User: The target is a bacterial DUF1643 domain-containing protein.

Target sequence: MKPQPHIGRQVSHFHQVNIDGIEAVFSDDMKYRYRLSIPFYDEPSRTKTLSVILKNPSSADAMKADKTVQNVEKVVYKAFSDVGKIEVLNLFALRGTYPKDVMEAYMAGIDIIGKENDSAFTWALMQSDYVVIAWGGASPIRNSLYDLRVDKVLTMINVPDFSGKVYRKIEKGSDKYPFHACYWPDNTDFNVC

Starting minibinder: MQEYIEKSKELSRELIKEFRKKGNKEKEETAKEILSILKYEDVRDKEVQQRIIDNLVALFIGEEDEYIYMLLLQLYKQLRKLFRKIEAARQ

Predicted starting complex, target first:
């Protein structure tokens, strides 16, 4: 019998998150997490929606965050004072604790993107005023595979033209890929792409 | 605003033709629903907008034809511009 895969660590959602309003969109077999919709508690000034695009989902769900999602919640709340809701999307919707699990699945012939992932992107981006890209570098995913997916996602962002409202972390001056959200410092200052 | 509506109708007609060629009746009917809403209903109504969005995102599910996908992205672009312009007019 194969050992069970390591379950990623869960943490509490950020305290400004209205947990009762969280919507998690999974595939029927629960193998894919397409979208995690995360509202903050109502404030009159927080009327905007922000999509954040990560590499791949880990253990976060409606009841509990993972470290990356918690960091997204905290940093976005502080950096975007007019944002009331976050839409969390992933380059690859196949759930896995580690990026190597995604690469292993790909080598085994498993669809790592998910057939409803682009539909989830379209839905979220139609609702969004801002986009933050935060998927990090390719390793250990093969560069050609990674870049093909990144190019398609960038097309989905760029075609409707967000009028300069696409952001990434600015602390890396020459990084080919945006800084991964799990590494965002508490007082991250975002810059327009 | 009217330019985005007319372009969206044009793209919807092209999608209907392409889904018909492929024999995809479900997506053909979904694209016809988008066209019907754009022609006959008040797109300033947020519930009407949501119905358009729901039909559009359904067309993206599992779509692998490059030409059809390009048409879907263009429709998505025009509809987003339309809805953003309507929202701006409410301010």
């Amino acid at each position: 019998m194969k050992p069970q895969p390591h379950i990623g660590r869960q943490v509490s959602h950020f305290h400004q998150v209205n947990i009762d309003g969280i919507e998690a969109v999974f595939s029927d077999d629960m193998k894919y997490r397409y979208r995690l919709s995360i509202p903050f508690y109502d404030e009159p000034s927080r009327t905007k929606t922000l999509s954040v695009i990560l590499k791949n989902p880990s253990s976060a769900d409606a009841m509990k965050a993972d470290k990356t999602v918690q960091n997204v919640e905290k940093v976005v709340y502080k950096a975007f004072s007019d944002v009331g809701k976050i839409e969390v999307l992933n380059l690859f919707a196949l759930r896995g604790t580690y990026p190597k699990d995604v690469m292993e699945a790909y080598m085994a012939g498993i669809d790592i993107i998910g057939k409803e992932n682009d539909s989830a992107f379209t839905w979220a981006l139609m609702q969004s005023d801002y986009v933050v890209i935060a998927w990090g570098g390719a390793s250990p995913i093969r560069n050609s595979l990674y870049d093909l997916r990144v190019d398609k996602v960038l097309t989905m962002i760029n075609v409707p033209d967000f009028s300069g409202k696409v952001y990434r972390k600015i602390e890396k001056g020459s990084d080919k890929y945006p800084f991964h959200a799990c590494y965002w410092p508490d007082n991250t200052d975002f810059n327009v792409c | 605003m009217q330019e985005y509506i007319e372009k969206s109708k044009e793209l919807s007609r092209e999608l209907i033709k392409e889904f018909r060629k492929k024999g995809n009746k479900e997506k053909e009917e979904t694209a016809k629903e988008i066209l019907s809403i754009l022609k006959y209903e008040d797109v300033r109504d947020k519930e009407v907008q949501q119905r358009i969005i729901d039909n559009l995102v359904a067309l993206f599910i599992g779509e692998e034809d490059e030409y059809i996908y390009m048409l879907l992205l263009q429709l998505y672009k025009q509809l987003r511009k339309l809805f953003r312009k309507i929202e701006a007019a409410r301010q």

All structures and binding changes here are a computational model's predictions, and none has been observed experimentally.

What does K77F/R80V do to the binder?

Model: Predicted affinity is much lower. Both positions are in the binder's fourth helix. R80 hydrogen-bonds to the target backbone at L125 and S128, whereas V80 only touches target M126, and the salt bridge from binder R84 to target D129 also disappears. F77 trades target P160 for T155. Losing those polar anchors is a likely cause, though the substitutions aren't tested separately.

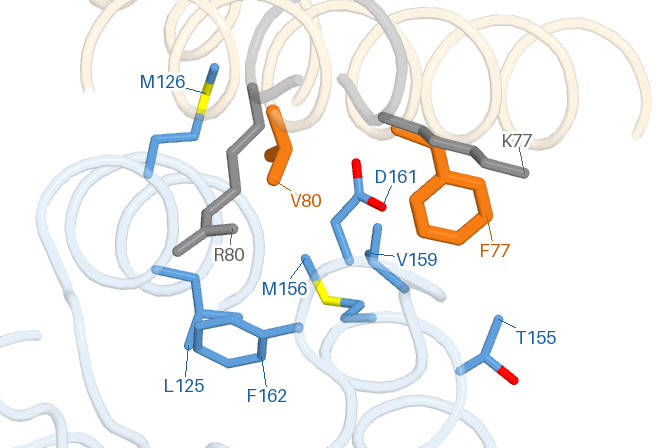
K77F/R80V near target L125, M126, T155 and V159, with old side chains gray, new ones orange and target residues blue. Dashes in these pictures mark polar contacts in a single prediction; a bond that most other predictions lack is treated as absent in the text.

User: What about Y76L/K77G, in the same helix?

Model: This is predicted to bind more weakly than the start. L76 keeps tyrosine's contacts with target T122, M126 and P160 but cannot hydrogen-bond to the M156 backbone. G77 gives up most of lysine's contact with target V159 and P160, and glycine may also destabilize the helix.

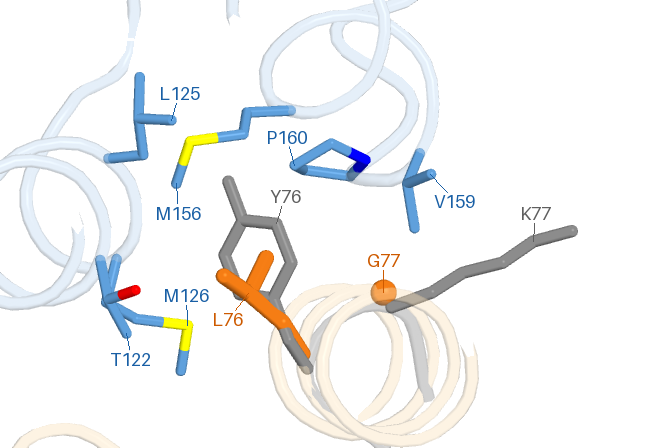
Y76L/K77G with target T122, M126, M156, V159 and P160.

User: And Y69N/L73M, earlier in that helix?

Model: The predicted effect is negative. Y69 hydrogen-bonds to target D118 and rests against K152, while the shorter N69 makes no lasting contact. M73 sits closer to target T155, M156 and V159 than leucine does, but apparently cannot make up for the missing ring.

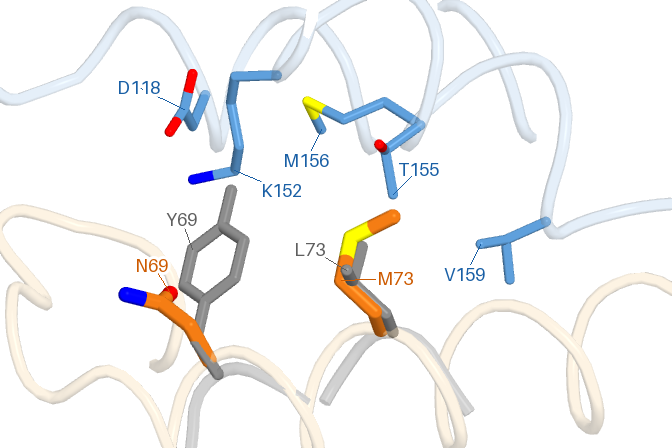
Y69N/L73M with target D118, K152, T155, M156 and V159.

User: How does I53M/K77R fare?

Model: It is predicted to bind far worse. In the start, I53 in the binder's third helix meets target M126, and K77 meets V159 and P160. Both substitutions are chemically mild, yet the variant cannot be placed reliably, so no contacts explain the drop.

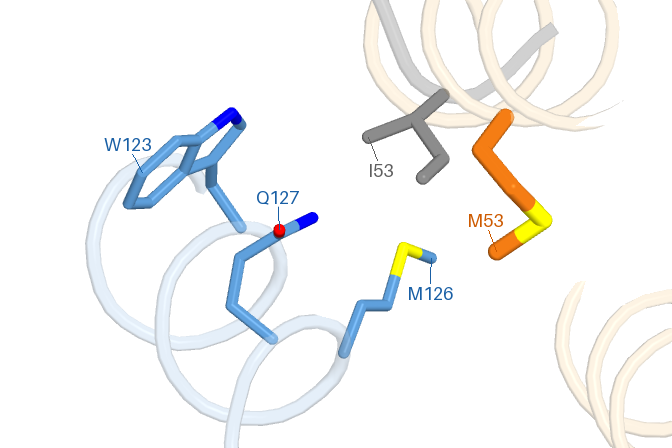
I53M beside target W123, M126 and Q127.

User: What happens with Y69F/Y76V?

Model: Predicted affinity is higher, making this the best design so far. F69 loses the hydrogen bond to target D118 but keeps K152 and adds M156. V76 stays against target M126 and P160, giving up T122 and the bond to the M156 backbone. Binder M70 and L73 gain contacts along target T155, M156 and V159. Better nonpolar packing may outweigh the lost hydrogen bonds, though the credit belongs to the pair.

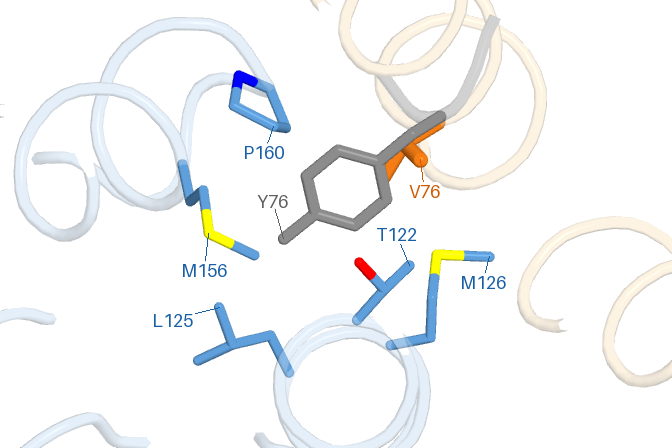
Y76V among target T122, L125, M126, M156 and P160.

User: Building on that, what does I61H/K77I do?

Model: It is predicted to bind much more weakly. H61, in the loop between the third and fourth helices, keeps isoleucine's contact with target E116 and adds K115 and a backbone hydrogen bond with S119. I77 shifts from target P160 to V159, while binder M70 and L73 lose V159 and V76 loses P160. Disturbed fourth-helix packing may outweigh the gains in the loop.

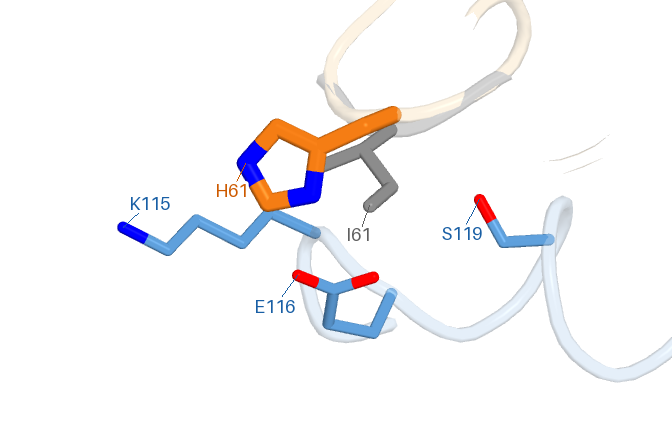
I61H with target K115, E116 and S119.

User: And L73D/K77Y?

Model: Predicted affinity is far lower, and the binder has no dependable placement. In the best design so far, L73 lies against target T155, M156, V159 and P160, with K77 also on P160. Burying aspartate's charge in that largely nonpolar patch is probably costly, although the tyrosine could contribute.

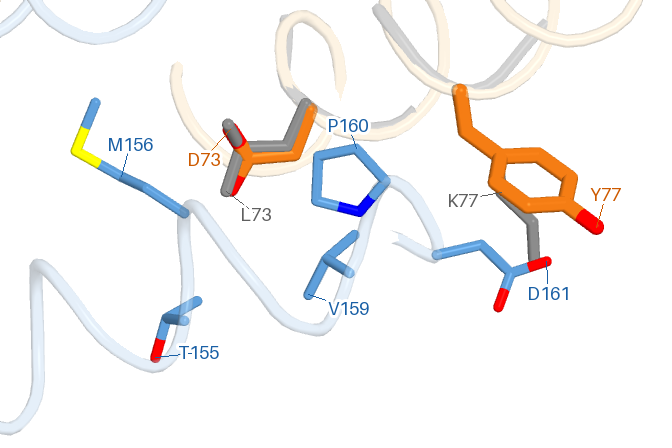
L73D/K77Y laid onto the earlier design's pose, by target T155, M156, V159 and P160.

User: What comes of V57A/V76K?

Model: The pair is predicted to bind more tightly, and it joins F69 in the best design so far. A57, in the third helix, retains valine's backbone hydrogen bond with target S119 and its contacts with T122 and W123. Binder I53 and D54 now reach W123, the latter through a hydrogen bond, perhaps because alanine lets the helix settle closer.

K76 leaves target P160, lays its long chain along T122, L125 and M126, and hydrogen-bonds to the M156 backbone, as the original tyrosine does. Some packing by binder M70 and L73 is lost. Either substitution could drive the gain.

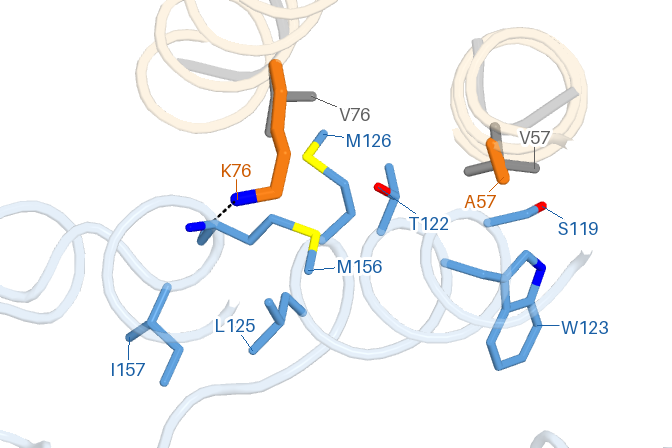
V57A/V76K with target S119, T122, W123, L125, M126 and M156.

User: What if the next round is A57S/F69Y?

Model: The predicted effect is strongly negative, and the binder docks differently. S57 leaves target S119, T122 and W123 for F162. Y69 leaves K152 and M156 to hydrogen-bond with target P160 and D161. Since tyrosine fits the original pose in the starting design, a polar serine against the target helix is the more suspect change, though that is an inference.

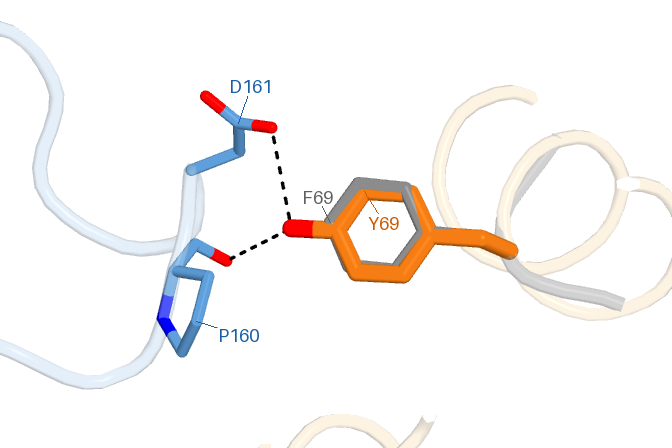
F69Y near target P160 and D161, with the old binder laid onto the new pose.

User: How about Q50F/A57P, both in the third helix?

Model: This is predicted to bind much worse, with no trustworthy pose. Q50 only grazes target W123 and Q127, whereas A57 sits directly against T122 and W123. Proline lacks the backbone NH that a helix needs and could distort this stretch. The phenylalanine's effect is unknown.

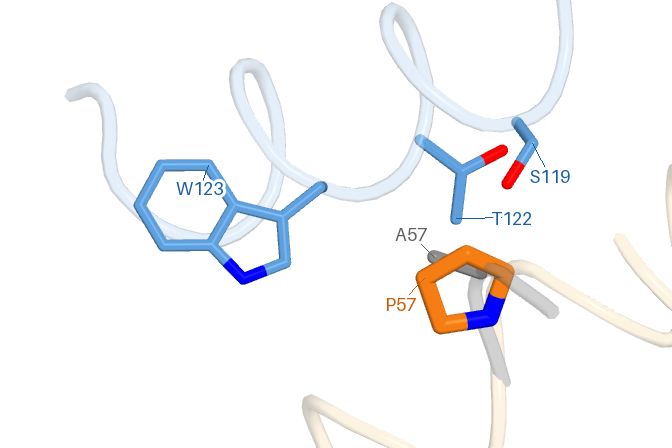
A57P with target S119, T122 and W123.

User: What does R80A/R84Y do?

Model: Predicted affinity is much lower. R80 hydrogen-bonds to the target backbone at L125, S128 and D161 and touches M126 and F162, but A80 retains only M126. Y84 forfeits the salt bridge to target D129 and finds no stable partner. Arginine's reach and hydrogen-bond donors seem well suited to the exposed backbone and acidic side chain here.

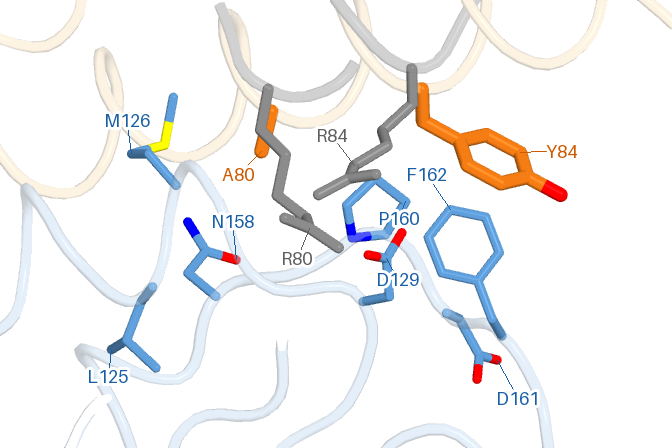
R80A/R84Y with target L125, M126, D129, D161 and F162.

User: And F60Y/R80K?

Model: It is predicted to bind far more weakly, and its position on the target is uncertain. F60, in the third helix, normally covers target D118, S119 and T122. Lysine preserves R80's charge but may not reproduce its spread of backbone hydrogen bonds. This round alone cannot separate the two.

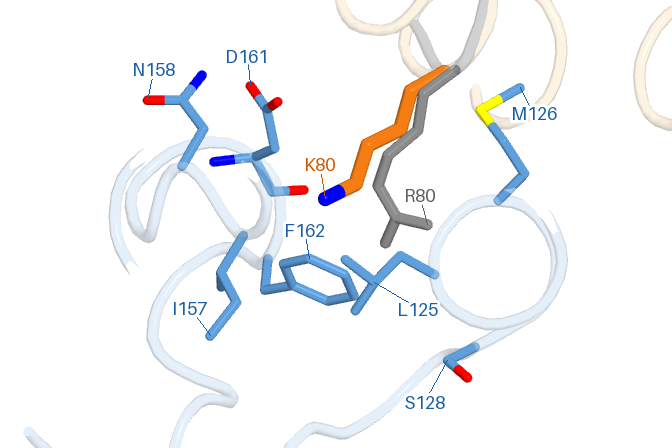
R80K laid onto the earlier design's pose, near target L125, S128, D161 and F162.

User: What about F60Y/I61V?

Model: Predicted affinity is essentially unchanged, so the best design so far stays. Y60 covers the same target residues as phenylalanine, and V61 still meets target E116. The extra hydroxyl appears tolerated, which points to R80K as the main problem in the previous round.

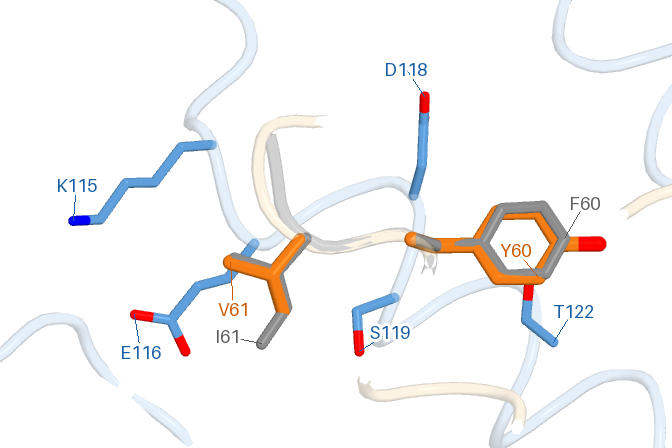
F60Y/I61V with target E116, D118, S119 and T122.

User: How does L56V/F83N compare?

Model: It is predicted to bind about as well, and isn't carried forward. V56, in the third helix, keeps target M126 but loses T122. N83, in the fourth, gives up phenylalanine's contact with M126, while binder K77 picks up target D161. The lost contacts seem to be peripheral.

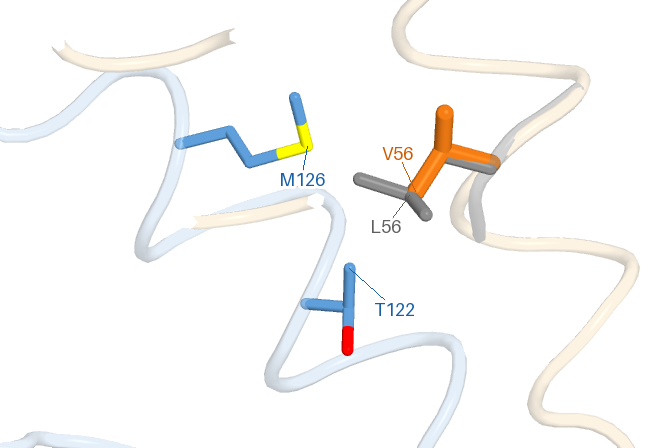
L56V beside target T122 and M126.

User: And L56K/A57L?

Model: The predicted effect is strongly negative, and no reliable complex emerges. Lysine brings a charge to where L56 meets target T122 and M126. Leucine may be too bulky for the space against T122 and W123, which accepts alanine or valine. Either could disrupt the fit.

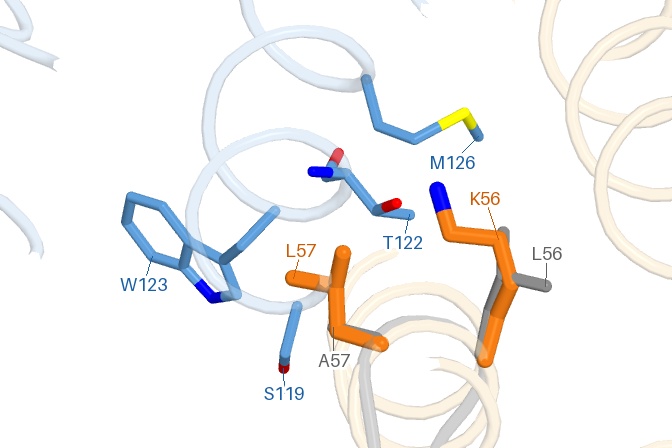
L56K/A57L laid onto the earlier design's pose, by target S119, T122, W123 and M126.

User: What happens with K76E/F83N?

Model: The predicted effect is roughly neutral, so neither substitution is kept. E76 loses lysine's bond to the target M156 backbone, but hydrogen-bonds to T122 and rests against M126 and P160. N83 only brushes M126. Binder L73 and K77 gain contact with target V159, while R80 loses its bond to D161. Position 76 apparently doesn't require a positive charge.

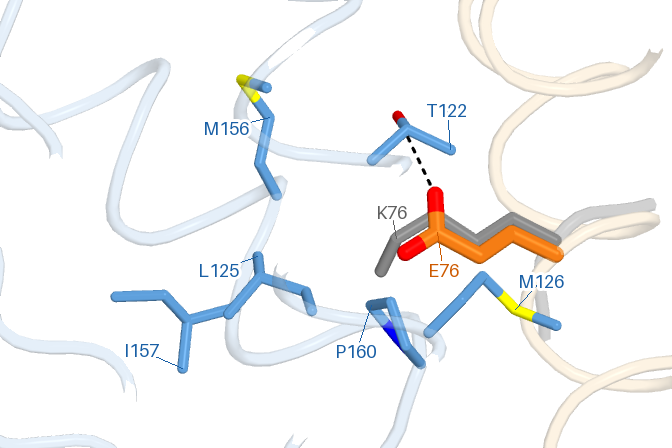
K76E with target T122, L125, M126, M156 and P160.

User: What does A58N/F60L do?

Model: Predicted affinity is far lower, and the variant cannot be docked with confidence. A58, in the third helix, only skims target S119, while F60 spans D118, S119 and T122. Leucine may not replace that broad ring, and asparagine is less favorable than alanine in a helix, so the cause remains open.

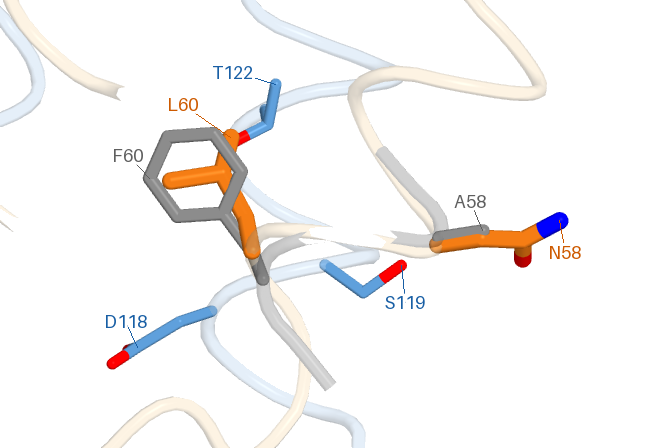
A58N/F60L laid onto the earlier design's pose, by target D118, S119 and T122.

User: Which design comes out best overall?

Model: The one from the eighth round, which differs from the start by V57A/Y69F/Y76K. It is predicted to bind much more tightly, with a confidently modelled interface.

Final sequence: MQEYIEKSKELSRELIKEFRKKGNKEKEETAKEILSILKYEDVRDKEVQQRIIDNLAALFIGEEDEYIFMLLLQLKKQLRKLFRKIEAARQ

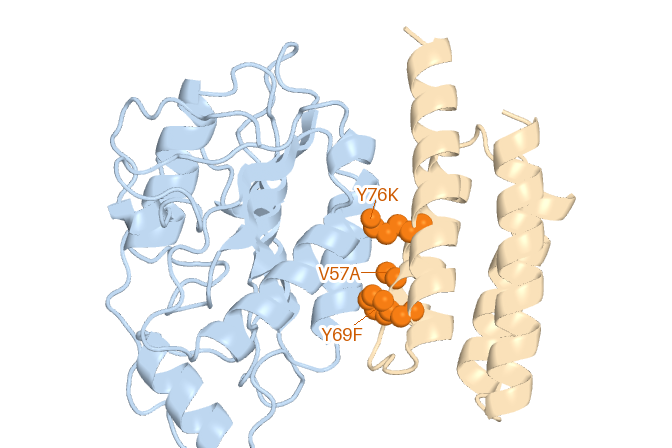
The final complex, with the target pale blue, the binder pale orange and side chains that differ from the start as orange spheres.

User: So what does this target want from a binder?

Model: The predictions favor two helices fitted closely around target T122, W123, M126 and M156, with polar anchors alongside. Because substitutions come in pairs, individual preferences are inferences.

In the binder's third helix, they favor a small nonpolar residue at 57, hydrophobic neighbors at 53 and 56, D54 hydrogen-bonding to target W123, and an aromatic ring at 60. In the fourth, they favor F69 and L73 against target M156, R80 bonding to the target backbone, and R84 paired with target D129. Position 76 is more permissive: the best design has lysine reaching the target M156 backbone, but glutamate can fit too. Valine at 56 or 61 and asparagine at 83 appear tolerated.

The predictions argue against replacing R80, even with lysine, against serine, proline or leucine at 57, against charge at 56 or 73, and against removing the rings at 60 and 69. Every variant that replaces K77 is also predicted to bind worse, so lysine is the safer choice there, although its contacts don't explain why.